Student: How does a binder grip a site where exposed aromatic and aliphatic side chains lie among acidic groups and backbone that needs hydrogen-bond partners? The target is a bacterial BrnT family toxin.

Target sequence: MEFEWDDDKAENNLRRHGVSFEEASTVWNDYFNIELIDHKHSVNERRFFMIGESEKHRCLVILFTDREKKVRIISARELTPRERREYEYGDYE

Starting minibinder: MTKKEFRRLRFEKQLSVFEDALEKLEKGEPEEAFKREGGILFLEMTPPPFDMISVFDDPEEAKEYLKKRIEKTREALYILSQ

Here is the predicted structure of the unmutated complex.
């Protein structure tokens, strides 16, 4: 799997969320990752969320688009504690 | 329910939904599995945490996507069984 991103967006993401796009890309190696579409932002280009565990053992949510041969990472952040609980154990609310 | 048990249930449900949707697409009956709005096919996925919605404007793209997702889902279930 090949990845690409805007370097300025990667720098801003690391500053704002504490997540490098390099770390985010490692979520694609998680056998248990899940993928869903970003319905609100799929007007001109199909956008997706990936949810899974990074090599640093953090659960991340990653916004990306598919390019023909590459994945373009747009943003990434750690799941909140509530989101992580739902991801790991389901809805208990 | 344990984390492993929940993960298995989620992937089992995901597999069931994907396989049914692919079957309907292959029969030329997308409306039996998808909602259609504005020329776009929507496949809703449960359970949480994030309501999974797959969206396609091309049935052939949907078939290719579902085939890949089915294979990855089966792999995850195989690993969970080990």
């Amino acid at each position: 799997m090949e990845f690409e991103w805007d370097d300025d967006k990667a720098e801003n993401n690391l500053r704002r969320h504490g997540v490098s796009f390099e770390e985010a890309s490692t979520v694609w190696n998680d056998y248990f990752n899940i993928e869903l579409i970003d319905h609100k932002h799929s007007v001109n280009e199909r956008r997706f969320f990936m949810i899974g565990e990074s090599e640093k053992h953090r659960c991340l949510v990653i916004l990306f688009t598919d390019r023909e041969k590459k994945v373009r990472i747009i943003s990434a952040r750690e799941l909140t504690p509530r989101e992580r609980r739902e991801y790991e154990y389901g809805d208990y609310e | 329910m344990t984390k492993k048990e929940f993960r298995r249930l989620r992937f089992e449900k995901q597999l069931s939904v994907f396989e049914d949707a692919l079957e309907k697409l292959e029969k030329g009956e997308p409306e039996e599995a998808f909602k259609r709005e504005g020329g776009i096919l929507f496949l809703e996925m449960t359970p949480p945490p994030f309501d999974m919605i797959s969206v396609f404007d091309d049935p052939e793209e949907a078939k290719e996507y579902l085939k890949k997702r089915i294979e990855k889902t089966r792999e995850a279930l195989y690993i969970l069984s080990q």

Tutor: It has to cover the greasy parts without stranding the polar ones. All structures and binding changes here are computed predictions, not observations. Each mutant is compared with the baseline, the best design so far, and residues are the binder's unless marked as the target's.

Student: Is the F11L, K35I, V55E mutant an upgrade or a downgrade?

Tutor: Neither; a sideways move is predicted. L11 keeps target F32 but loses target I34, while E55 gains a hydrogen bond to target H39. The binder shifts, and gains may offset losses. The baseline stays.

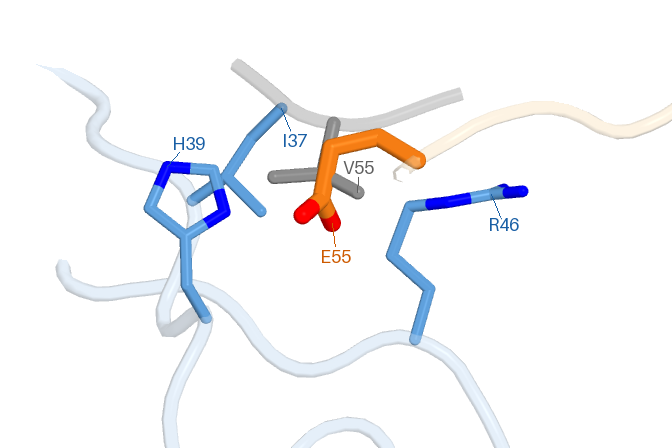
V55E beside target I37, H39 and R46, with the old side chain gray, the new one orange and target residues blue. In every panel, a dashed line is a polar contact in that particular model; only those that persist from model to model count as bonds in the text.

Student: Do F6V and S54R make the binder stickier?

Tutor: No, less sticky in the model. In the first helix, F6 lies against target E88, Y89 and G90; the smaller valine meets target Y89 and Y92 instead. R54's new salt bridges to target E35 and D66 apparently don't compensate.

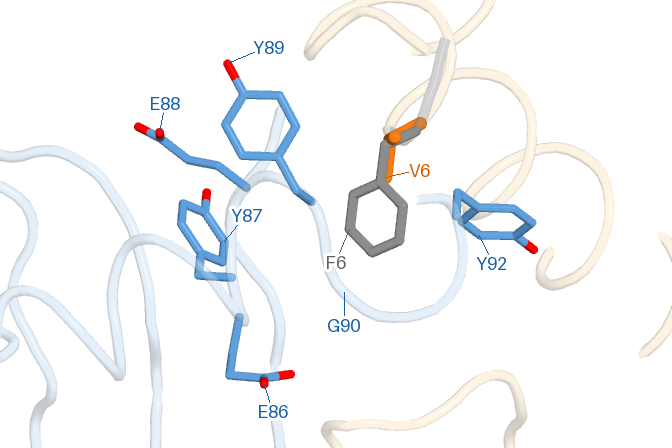
F6V beside target E88, Y89, G90 and Y92.

Student: Tighter or looser binding after K3Y and L80K?

Tutor: Far looser, by prediction, with no reliable placement of the binder. Possibly it misses K3's salt bridge to target E88, or suffers from a charge where L80 covers target F32.

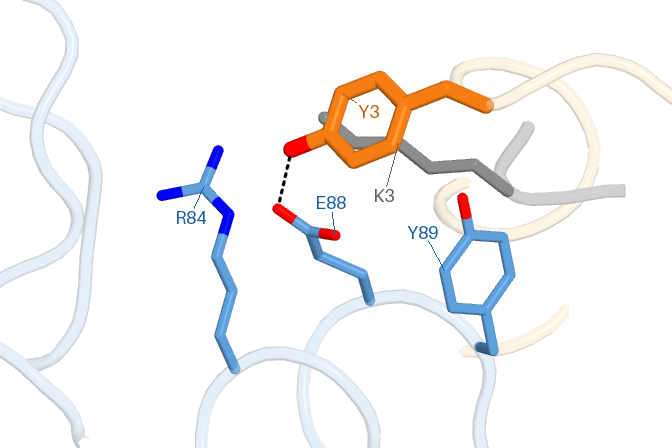
K3Y with target R84, E88 and Y89.

Student: Is weaker binding predicted with F6R and V55E?

Tutor: Yes, weaker binding is predicted. E55 again reaches target H39 as the binder shifts. R6 hydrogen-bonds to target Y89's backbone but gives up target E88 and G90, suggesting that arginine replaces the ring poorly.

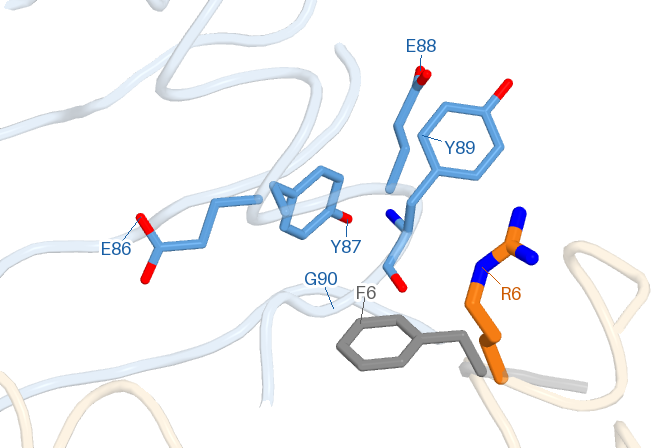
F6R beside target E88, Y89 and G90.

Student: Upgrade or downgrade with P49N and R69H?

Tutor: Neither, in the prediction, so the baseline stays. Asparagine largely loses the loop proline's packing against target E86 and Y87. H69, like the arginine, hydrogen-bonds to target E35, and also rests against it, perhaps compensating.

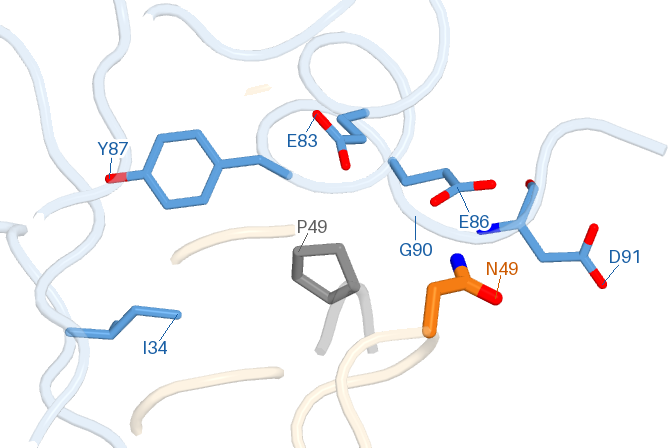
P49N near target E86, Y87, G90 and D91.

Student: Is it stickier with F6S and M52K?

Tutor: No, it is modelled as less sticky. Of the ring's partners, S6 retains only target Y89, and K52 abandons methionine's contact with target L36. Both swaps give up nonpolar packing, so either could be responsible.

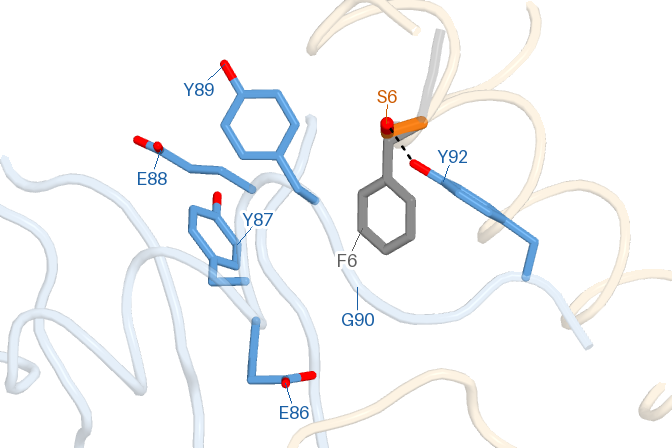
F6S beside target E88, Y89 and G90.

Student: Tighter or looser after F6L and R7S?

Tutor: Much looser is the prediction, and no dependable arrangement emerges. Losing the F6 ring and the long arginine that lies on target F32 may unseat the first helix.

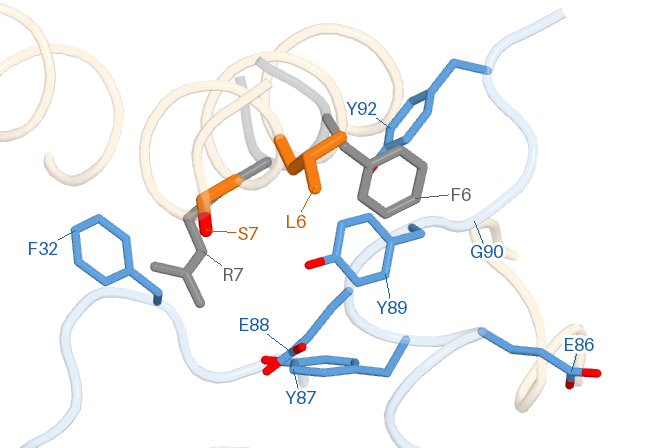
F6L and R7S with target F32, E88 and Y89.

Student: Is Y65W with R69Q expected to bind less well than the baseline?

Tutor: No, better binding is predicted, and this becomes the baseline. In the second helix, W65 keeps a hydrogen bond to target E35 and spreads its larger ring onto target I37. Q69 only grazes target E35, so tryptophan seems the likelier contributor, though neither swap is tried alone.

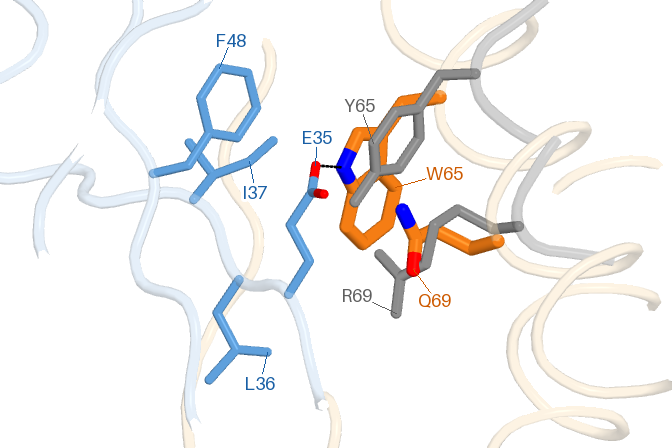
Y65W and R69Q beside target E35, L36 and I37.

Student: Are I53V and V55S an upgrade or a downgrade?

Tutor: A predicted upgrade, and both carry forward. In the third strand, position 53 stays marginal. V55 leans on target H39 and bonds through its backbone to target R46; S55 instead hydrogen-bonds to target H39's backbone. A small polar residue may seat this strand better.

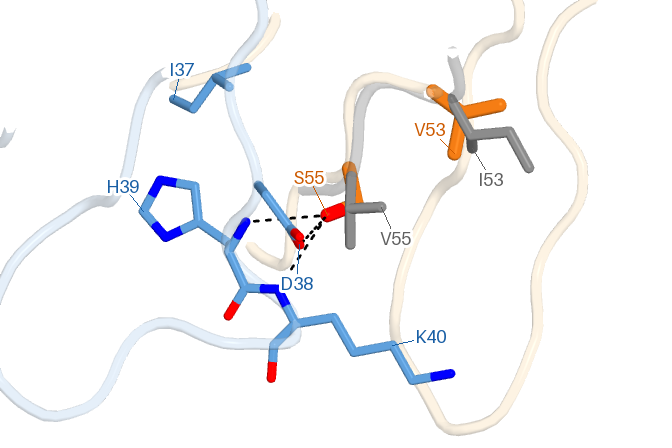
V55S and I53V beside target I37, D38 and H39.

Student: Do S54A and K72Q make it stickier?

Tutor: No, far less sticky, as computed. Alanine loses S54's hydrogen bond to target I37's backbone, and glutamine loses K72's bonds to target N33. Either loss could loosen the interface.

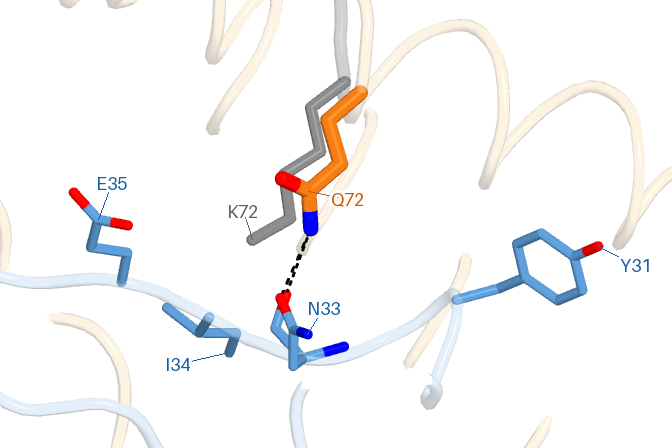
K72Q near target Y31, N33 and E35.

Student: Tighter or looser with F11R and D51Y?

Tutor: Far looser, the model says. R11 still touches target F32 and adds bonds to the backbone there, while I79 loses that ring; position 51 stays out of contact. The contacts don't clearly explain the size, though charge beside a greasy patch may be costly.

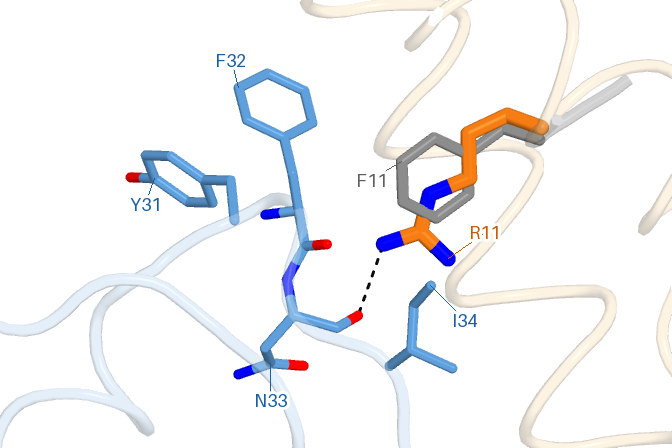
F11R beside target F32, N33 and I34.

Student: Would you expect M1Y, R7W and E61T to weaken binding?

Tutor: Yes, much weaker binding is expected. Y1 makes no lasting contact, and W7 adds packing against target Y87 and E88. T61 touches target H39 but forfeits glutamate's salt bridge to target R46, a plausible cost.

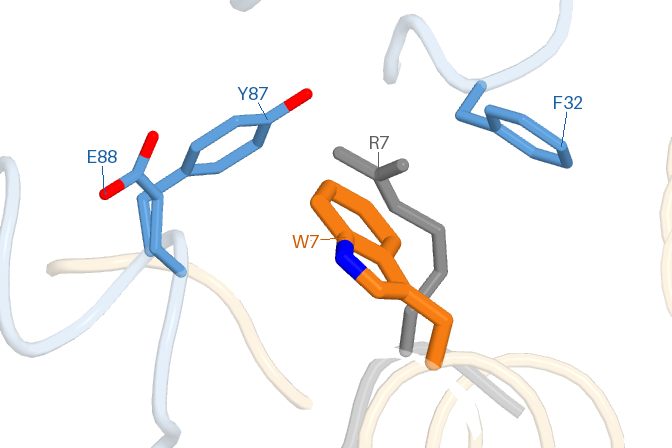
R7W beside target F32, Y87 and E88.

Student: Is Q14M with P47G and K68R an upgrade or a downgrade?

Tutor: An upgrade in the model, and the new baseline. Glutamine only brushes target I34, whereas methionine settles against it, and M52 gains target I34 and I51. Positions 47 and 68 stay off the target, so fuller hydrophobic packing is a reasonable, unproven explanation.

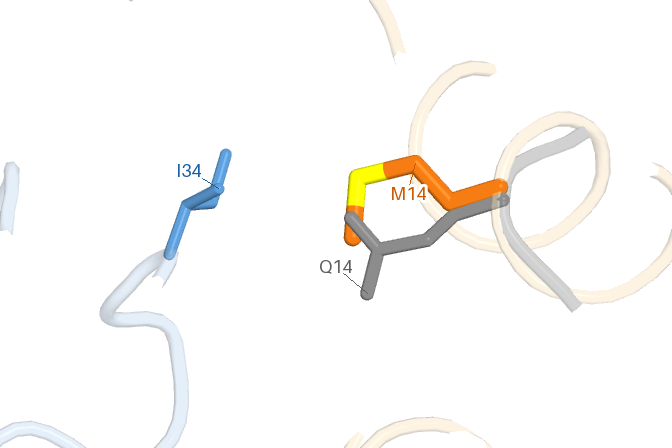
Q14M beside target I34.

Student: Is the M52L, S54T, K72E mutant stickier?

Tutor: No, it is predicted to be far less sticky, with no trustworthy binding geometry. Branched side chains might crowd the strand near target L36 and I37, and glutamate cannot donate lysine's hydrogen bonds to target N33.

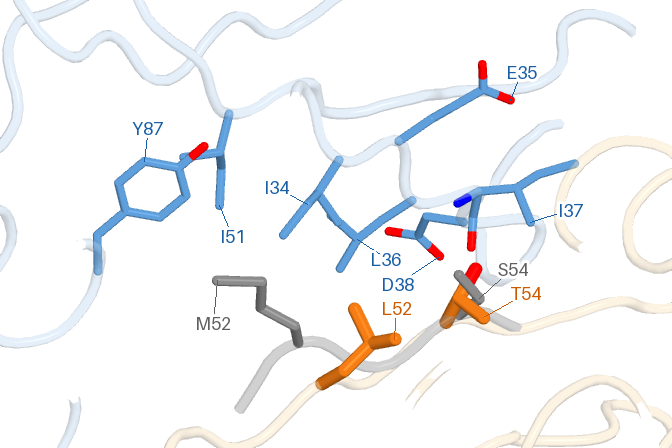
M52L and S54T laid onto the earlier design's pose, near target I34, L36, I37 and I51.

Student: Tighter or looser after S54P and Q69H?

Tutor: Much looser, by prediction. H69 gains a hydrogen bond to target E35, but P54 loses the one to target I37, and the binder shifts. Proline has neither a hydroxyl nor a backbone NH, and probably distorts the strand.

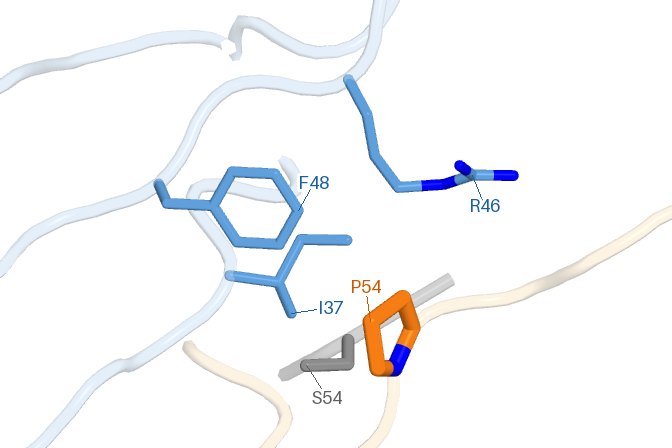
S54P near target I37, R46 and F48, with the old binder laid onto the new pose.

Student: Is weaker binding expected from R7L, R10G and S55D?

Tutor: Yes, far weaker binding is predicted, and the placement is uncertain. Glycine cannot reproduce R10's bonds to the backbone of target E86 and Y87. Aspartate may also repel target D38, a hydrogen-bond partner of S55.

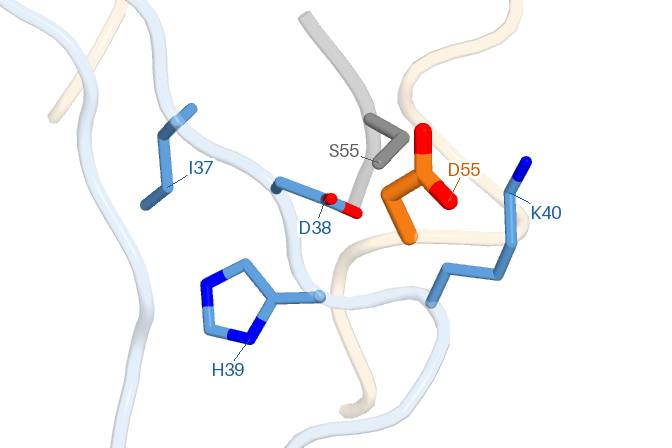
S55D laid onto the earlier design's pose, near target I37, D38 and H39.

Student: Are K3R, F6Y and M14S an upgrade or a downgrade?

Tutor: A predicted downgrade. R3 and Y6 preserve their predecessors' contacts, but S14 and M52 both lose target I34, which points tentatively to lost hydrophobic cover.

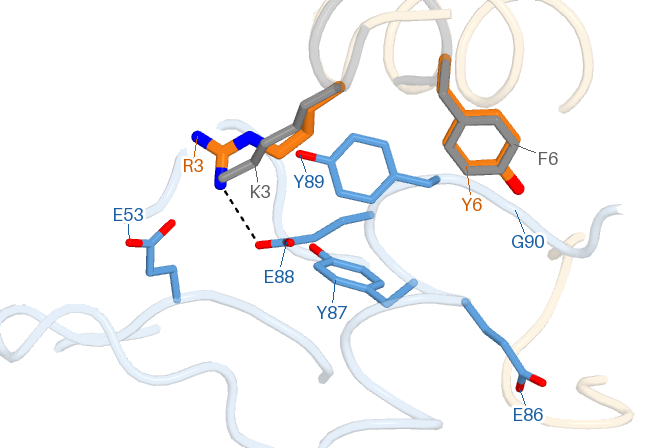
F6Y and K3R beside target E53, E88, Y89 and G90.

Student: Which design is best overall?

Tutor: The one carrying Q14M, P47G, I53V, V55S, Y65W, K68R and R69Q, predicted to bind far better than the start.

Its sequence: MTKKEFRRLRFEKMLSVFEDALEKLEKGEPEEAFKREGGILFLEMTGPPFDMVSSFDDPEEAKEWLKRQIEKTREALYILSQ

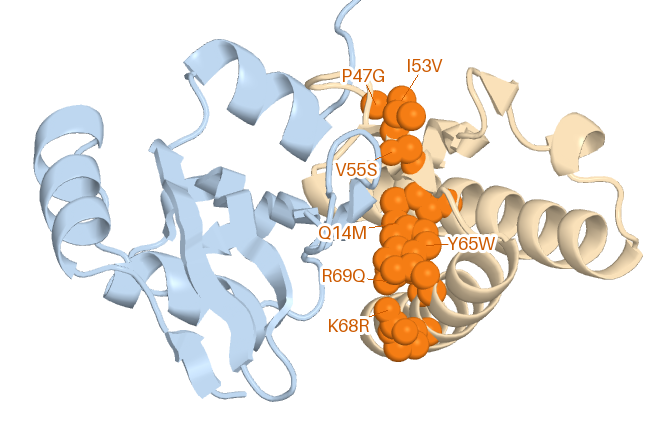
The final complex, with the target pale blue, the binder pale orange and side chains that differ from the start as orange spheres.

Student: So what does this target want from a binder?

Tutor: Because the swaps come in groups, individual roles are inferred. The predictions favor nonpolar cover: F11, I79 and L80 over target F32, M14 and M52 against target I34, F50 on target I51, and the F6 ring along target E88 to G90.

They also favor well-placed polar partners: small serines at 54 and 55 along target I37 to H39, W65 bonding to target E35 while covering target I37, and the long donors K72 at target N33 and R10 at the backbone of target E86 and Y87. Charges pair up, K3 with target E53 and E88, and E61 with target R46.

They disfavor mutants that shrink position 6, put charge on the greasy patch, place proline at 54 or strip away those polar partners, even when new contacts appear elsewhere.